The target was CIP111-like protein from Pentapetalae: MASRASVELHTLIYFRNQPIDTEARIVKIRSNGFIVFVPKYGIEGPVYLTTRAEKGSGEWRVDEQQQKIIKMDNNSLSYSVLQAVRIHMEVVERQPNRPKLQLTLIT

The starting nanobody, numbered sequentially along its chain, was: QVQLQESGGGLVQAGGSLRLSCAASGSDFRILLVDWDRQAPGKQRELVATILSFDRTAYADSVKGRFTISRDNAKNTVYLQMNSLKPEDTAVYYCNAFVKQSYSPGQRYWGQGTQVTVSS

Predicted complex (target, then binder):
């Protein structure tokens, strides 16, 4: 119990005021994005895709058999398990006293 | 410095099996992630299999169910077991790894490749 809280705090302190861009590997597809592993730091976390923020607007669909998430409006954009992506890592505090490590896809 | 050496390639008939090895050597290192890629003549290099931290693996669709990646931490070696081989699997197979050394963030290293040829 105590060691988990200690590890999470250490990670947040390390990345506070030290946002970075790095390679990550998609390890699981979700309905709203995917989970990545960040090999440089041994970190795993969610990355969210937003359909409403994009110009040309489309929603994403999950193909569980092919382990992909596919943008519906032109089908040329997809993300798959195994795929390497680049991500931005940053500590954010959306709620007071609740800092979190946020991983954002770099396109 | 860390070096990766692939071995285990060769000529095999369709339906056969091979096991590739990727041995890492060097001082004071830890393997964080290993990929097996392959490149056939005239084609782009493609990712075949990945092994991450303990018990996490992933495969390209073209090899799922036929290939298995595994690791032996005592030997610093990653294996790719290739079963039910097809002529389409003919390629040079490369391992590459993210490796952590004591004073640095992880770095990627590449092997030199090993040829696999599958005849019908």
């Amino acid at each position: 119990m105590a060691s988990r809280a200690s590890v999470e705090l250490h990670t947040l302190i390390y990345f506070r005021n030290q946002p970075i861009d790095t390679e990550a590997r998609i390890v699981k597809i979700r309905s709203n994005g995917f989970i990545v592993f960040v090999p440089k730091y041994g970190i795993e976390g969610p990355v969210y895709l937003t359909t409403r923020a994009e110009k040309g607007s489309g929603e994403w669909r999950v193909d569980e058999q092919q382990q992909k998430i596919i943008k519906m409006d032109n089908n040329s954009l997809s993300y798959s398990v195994l795929q390497a992506v680049r991500i931005h890592m940053e500590v954010v505090e959306r709620q007071p006293n609740r800092p979190k490590l946020q991983l954002t896809l770099i396109t | 410095q860390v070096q990766l050496q692939e071995s285990g390639g060769g000529l095999v008939q369709a339906g056969g099996s091979l096991r590739l090895s990727c041995a890492a050597s060097g001082s004071d290192f830890r393997i964080l992630l290993v990929d097996w890629d392959r490149q056939a003549p005239g084609k782009q290099r493609e990712l075949v299999a990945t092994i991450l931290s303990f018990d996490r693996t992933a495969y390209a669709d073209s090899v799922k169910g036929r290939f298995t990646i595994s690791r032996d931490n005592a030997k610093n070696t990653v294996y790719l077991q290739m079963n039910s081989l097809k002529p389409e699997d003919t390629a040079v197979y490369y391992c590459n790894a993210f490796v952590k050394q004591s004073y640095s963030p992880g770095q990627r290293y590449w092997g030199q490749g090993t040829q696999v040829t599958v005849s019908s």

The structures and binding effects described here, however plausible, were computed and not measured.

## Position 35

The first candidate, D35N, was predicted to destabilize the complex. In the parent, the best design so far, D35 of CDR1 formed a salt bridge with the target's R25. Asparagine kept the size but removed the charge, and no reliable binding mode emerged, suggesting that the charge mattered. We kept D35.

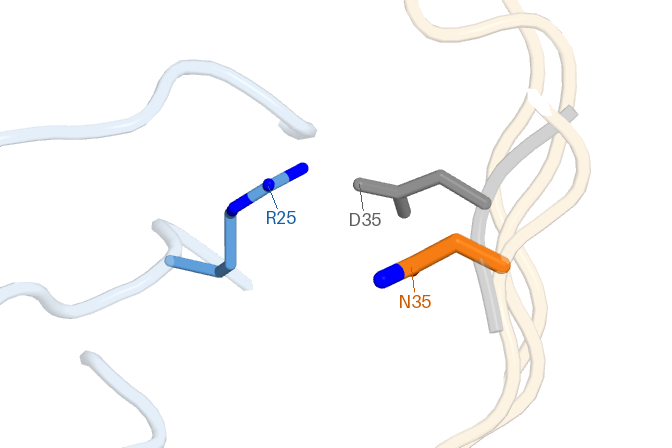
D35N beside target R25, with the old side chain in gray, the new one in orange and target residues in blue. Throughout, dashed lines are the polar contacts of just the one model drawn; a bond that most other predictions lack is treated as absent in the text.

## Positions 32 and 33

With L32P+L33G, predicted affinity fell sharply. In CDR1, L33 had rested against the target's F37 and P39, which L32 only grazed. The candidate could not be placed with confidence. Glycine may have removed useful hydrophobic contact, or proline may have distorted the loop, and we carried neither forward.

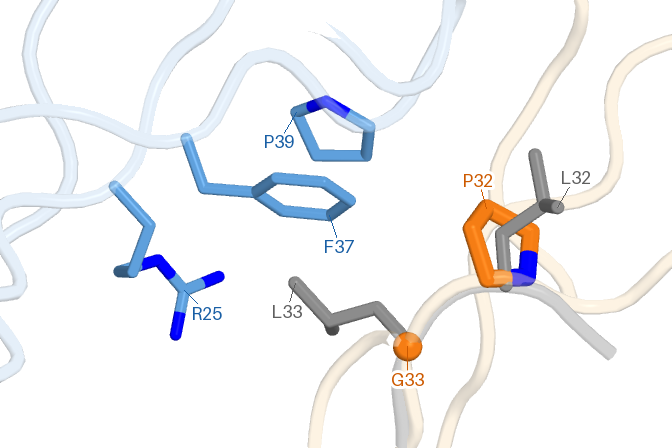
L32P+L33G laid onto the parent's pose, with target R25, F37 and P39.

## Positions 56 and 108

R56Y+R108W was predicted to destabilize the complex severely. R56 in CDR2 had lain against target V27 and paired with E44, while R108 in CDR3 had paired with target E23, despite sitting near the positive R25. No dependable pose remained. Lost charges or added aromatic bulk could have been responsible, and both arginines stayed.

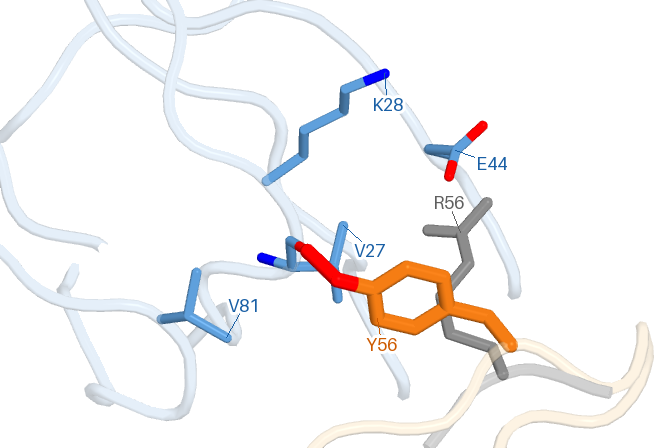
R56Y with target V27, K28, E44 and V81.

## Positions 33 and 98

Predicted affinity rose with L33M+F98W. Methionine preserved leucine's contacts with target F37 and P39 and also reached R25. In CDR3, tryptophan still met target P39 and extended to K40. A flexible chain and a broader ring probably covered more of this surface, though their contributions could not be separated. This candidate became the parent.

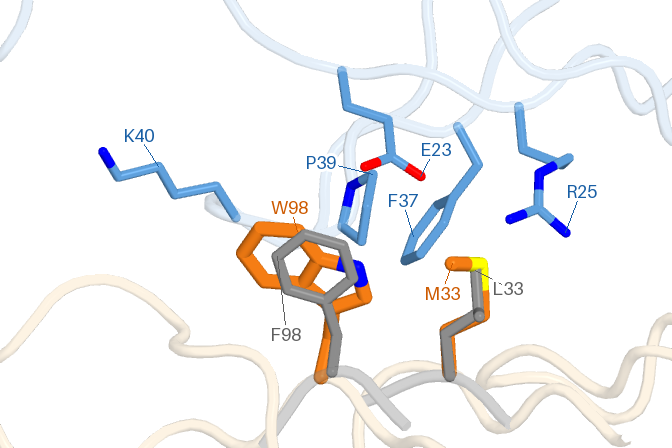
L33M+F98W with target E23, R25, F37, P39 and K40.

## Positions 58 and 59

A58V+Y59E, both in CDR2, left predicted affinity essentially unchanged. Valine added target V81 to the contact that alanine had made with L82, while glutamate, like tyrosine before it, only brushed L82. The extra hydrophobic contact brought no net benefit, so the parent stood.

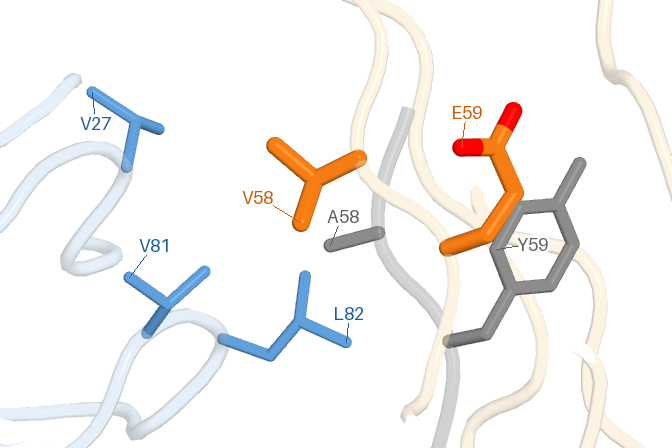
A58V+Y59E with target V27, V81 and L82.

## Positions 52 and 58

For L52G+A58V, predicted affinity fell. L52 in CDR2 had nestled against target V27 and F37, whereas glycine made no lasting contact. V58 now touched V27, V81 and L82, and a few contacts appeared elsewhere, but the binder's R108 lost its salt bridge to E23. Since A58V had been tolerated in the previous pair, the missing side chain at 52 was the likelier cause. We kept neither substitution.

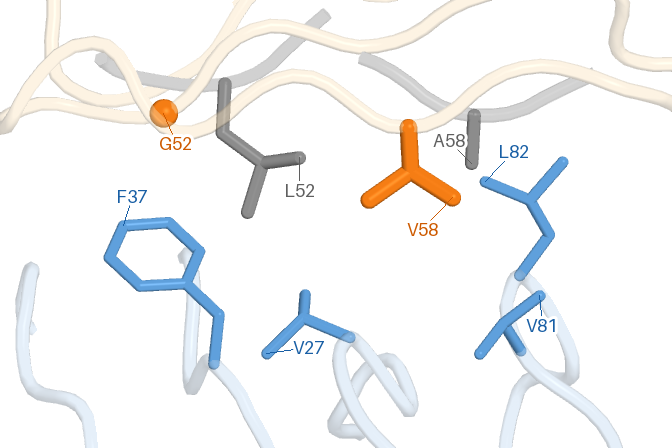
L52G+A58V with target V27, F37, V81 and L82.

## Position 52

L52N alone was predicted to stabilize the complex. Asparagine gave up leucine's contact with target V27, stayed against F37 and formed a hydrogen bond to E44. The binder's F54 also settled against F37 and E44, and its L32 reached G42. A compact amide seemed to suit this border between an aromatic ring and an acid.

The salt bridge from R108 to target E23 disappeared here too, so it was apparently dispensable. N52 was carried forward.

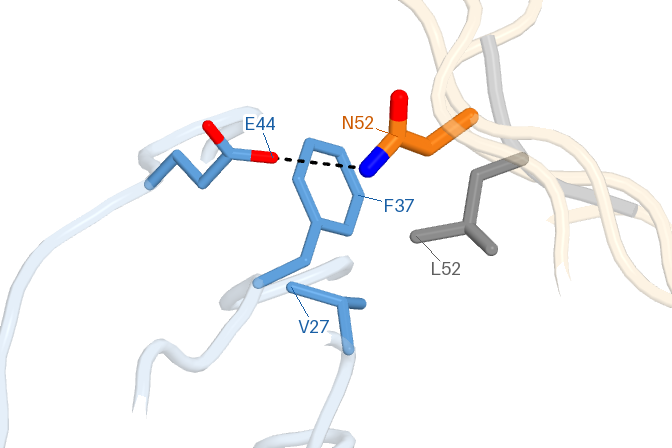
L52N with target V27, F37 and E44.

## Positions 53 and 56

S53L+R56Q made little difference to predicted affinity. In CDR2, leucine lay against target F37 and G42, where serine had only skimmed F37. Glutamine lost arginine's contact with target V27 and replaced the salt bridge to E44 with a hydrogen bond. Either both changes were minor or they offset one another, and the parent was retained.

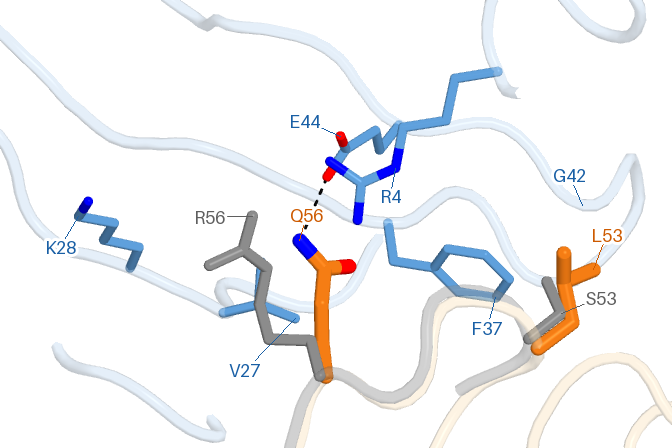
S53L+R56Q with target R4, V27, K28, F37, G42 and E44.

## Positions 56 and 106

Predicted affinity rose for R56T+G106A. Threonine maintained contact with target V27 and hydrogen-bonded to E44 in place of the salt bridge, a plausible fit for a side chain bearing both a methyl and a hydroxyl. In CDR3, alanine preserved glycine's backbone-to-backbone hydrogen bond with target K40 and added nonpolar contact with it.

Elsewhere, the binder's L32 moved from G42 to F37, L47 met R25, and the Y59 backbone bonded to Q67, while P105 left K40. Neither substitution could be credited alone, and both entered the parent.

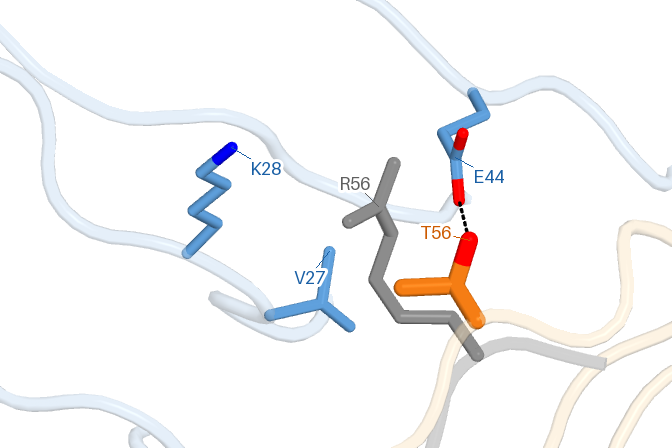
R56T with target V27, K28 and E44.

## Positions 35 and 50

D35W+T50N caused a large fall in predicted affinity. D35 had been paired with target R25, and T50 in CDR2 had by now come to rest against L82. The candidate had no convincing pose. As with D35N, losing the acid was a likely cause, although tryptophan's bulk or the change at 50 may have added to it. The pair was discarded.

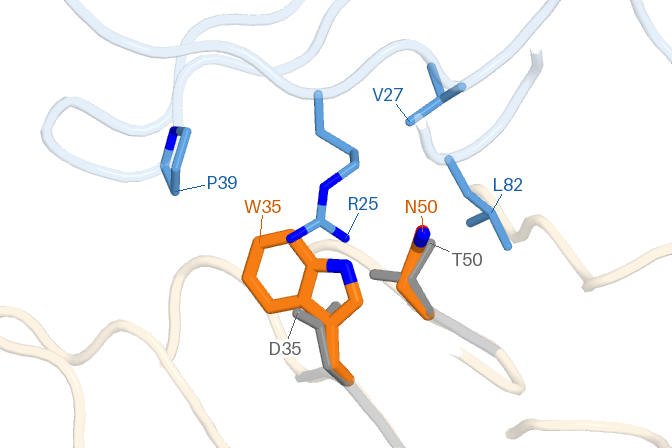
D35W+T50N laid onto the parent's pose, with target R25, V27, P39 and L82.

## Positions 52 and 54

Predicted affinity held steady with N52V+F54S, both in CDR2. Valine still touched target F37 but could not supply asparagine's hydrogen bond to E44. Serine gave up phenylalanine's packing against R4, F37 and E44, yet made its own hydrogen bond to E44. That bond may have compensated; either way, asparagine was not indispensable at 52. The parent remained.

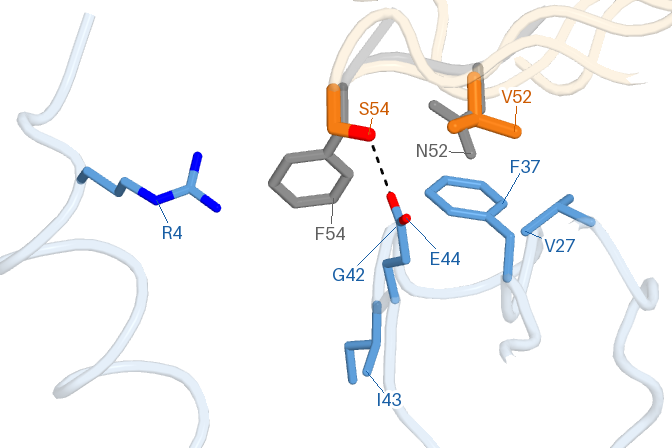
N52V+F54S with target R4, V27, F37, G42, I43 and E44.

## Position 54

F54S by itself was predicted neither to stabilize nor to destabilize the complex appreciably. This time serine made only glancing contact with target F37 and E44, while the binder's L32 picked up Y41. The phenyl ring therefore seemed to contribute less than its contacts implied. With nothing gained, F54 stayed.

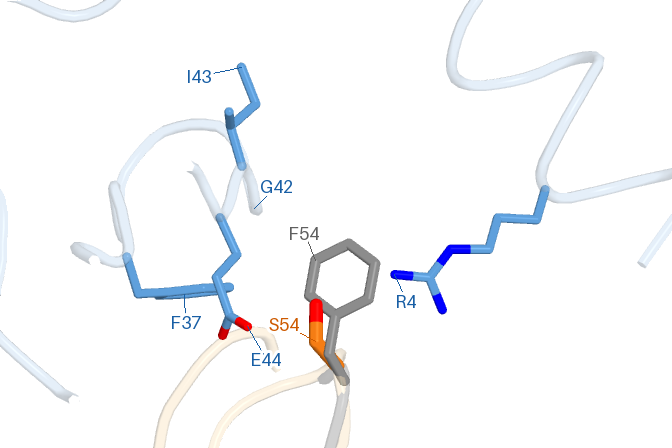
F54S with target R4, F37, G42, I43 and E44.

## Position 104

S104R, in CDR3, had no clear effect on predicted affinity. Neither serine nor arginine engaged the target consistently, although the neighboring P105 regained contact with target K40. The new charge apparently had no partner, and we did not keep it.

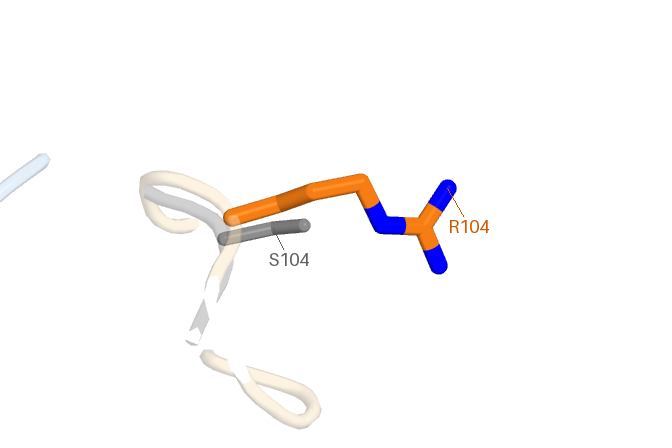
S104R, with no target residue close enough to be drawn.

## Positions 34 and 53

With V34T+S53I, predicted affinity stayed about level. Position 34 in CDR1 made no persistent target contact as either residue. Isoleucine at 53 met target F37 more fully than serine had, but, as with leucine earlier, the extra contact came with no overall gain. The parent was unchanged.

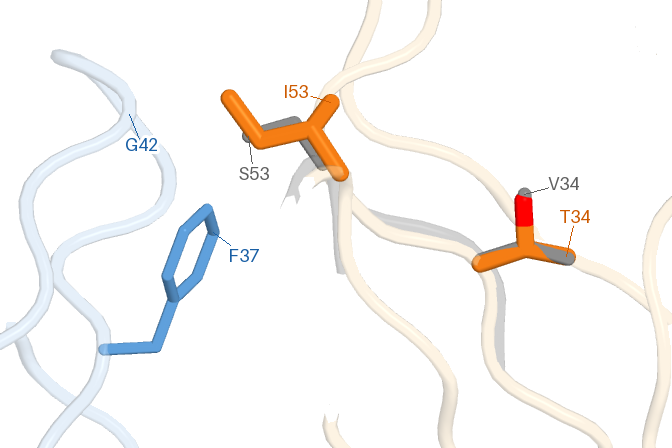
V34T+S53I with target F37 and G42.

## Positions 56 and 98

T56A+W98T was predicted to destabilize the complex greatly. T56 had bridged target V27 and E44, and W98 had covered P39 and K40. No trustworthy pose was found once the hydroxyl at 56 and the ring at 98 were gone. Two separate parts of the interface had probably been weakened, in unknown proportions, and we dropped the pair.

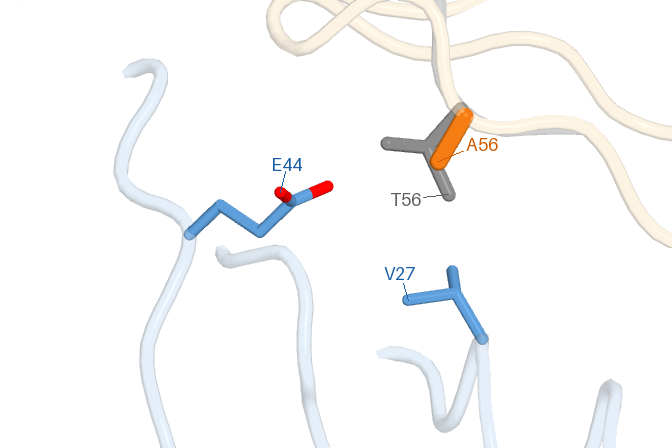
T56A laid onto the parent's pose, with target V27 and E44.

## Positions 54 and 56

Predicted affinity fell with F54T+T56D. Threonine at 54 lost the ring's contact with target R4 and scarcely reached F37 and E44. Aspartate at 56 still touched V27 but put a negative charge beside E44, where a hydrogen bond had been. The binder also lost the bond from N52 to E44 and the contacts of L32 with F37 and L47 with R25, though P105 regained K40. Since shrinking F54 had been tolerated before, charge repulsion was the likelier explanation. The parent was kept.

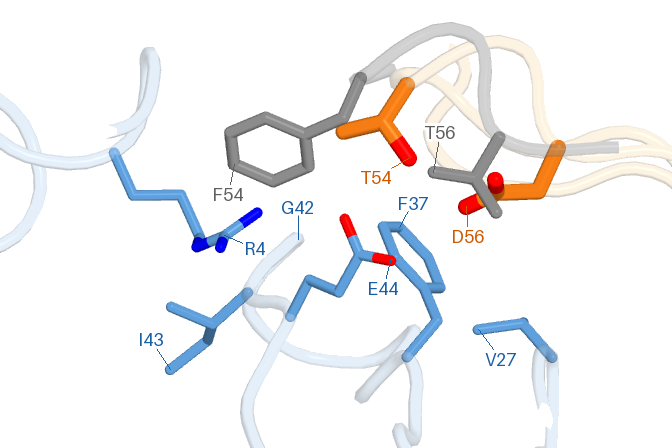
F54T+T56D with target R4, V27, F37, G42, I43 and E44.

## Position 32

L32F produced a steep fall in predicted affinity. Leucine had sat against target F37, whereas phenylalanine lay against G42, and the whole nanobody shifted. The backbone of Y59 lost its hydrogen bond to target Q67, and framework D61 lost its hold on Q66 and Q67. The larger ring probably could not fit in the original orientation, so L32 stayed.

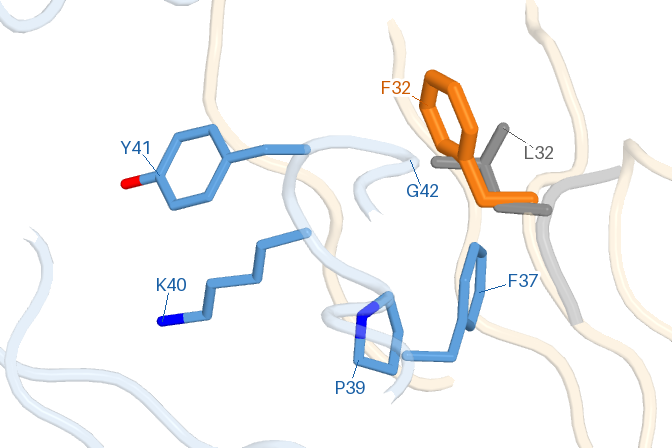
L32F with target F37, P39, K40, Y41 and G42.

## Position 56

T56N was predicted to destabilize the complex. Asparagine hardly reached target V27 or E44, both of which threonine had engaged. Again N52 lost its bond to E44, L32 left F37 and L47 left R25. Polarity alone was evidently insufficient, and threonine's branched shape may have helped seat the surrounding residues. T56 was retained.

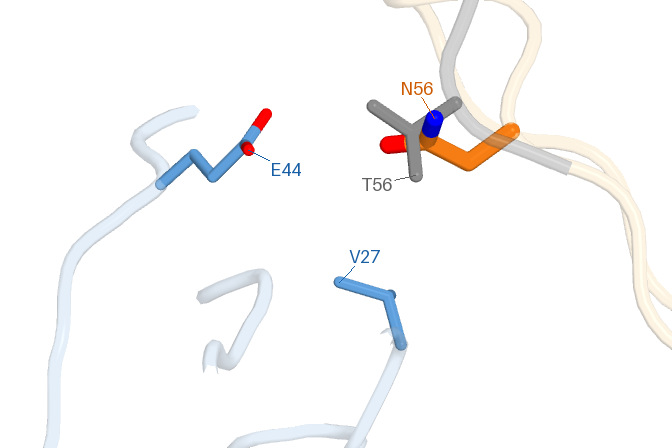
T56N with target V27 and E44.

## The design and its interface

The best design overall carried L33M+L52N+R56T+F98W+G106A. Its modelled interface was confident, and its predicted affinity was far above that of the starting nanobody.

Its sequence was: QVQLQESGGGLVQAGGSLRLSCAASGSDFRILMVDWDRQAPGKQRELVATINSFDTTAYADSVKGRFTISRDNAKNTVYLQMNSLKPEDTAVYYCNAWVKQSYSPAQRYWGQGTQVTVSS

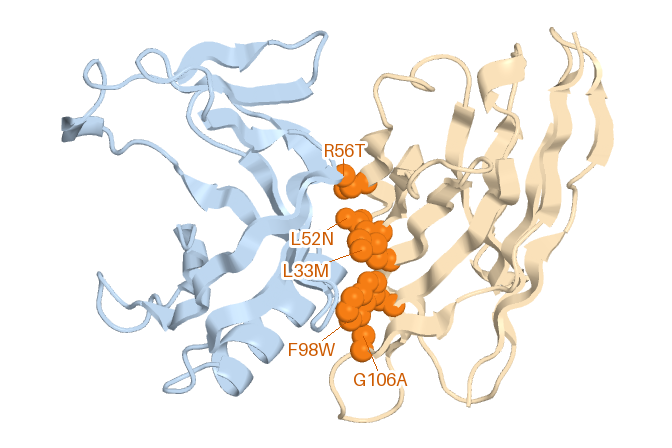
The whole final complex, with the target in pale blue, the binder in pale orange and side chains that differ from the start as orange spheres.

The predictions favored an acid at binder position 35, facing target R25, and hydrophobic cover across the target's F37, P39 and K40. That cover came from L32, M33, W98 and A106, whose backbone also bonded to K40, although the gains involving the last three all came in pairs.

Around target V27, F37 and E44, they favored compact side chains combining packing with hydrogen bonding: asparagine at 52 and threonine at 56. Valine at 52 was tolerated alongside serine at 54. Further contacts came from the binder's L47, T50 and A58 against target L82, and from Y59, D61 and K64 at Q67. Positions 34, 53, 54, 58 and 104 accepted the alternatives in several candidates without predicted gain.

The predictions argued against neutralizing D35, putting phenylalanine at 32, or placing asparagine at 56. Less directly, they discouraged an acid beside target E44 and cutting back the side chains at 33, 52 or 98. Added contact helped only sometimes, and the best design dispensed with two of the starting salt bridges while keeping the one to target R25.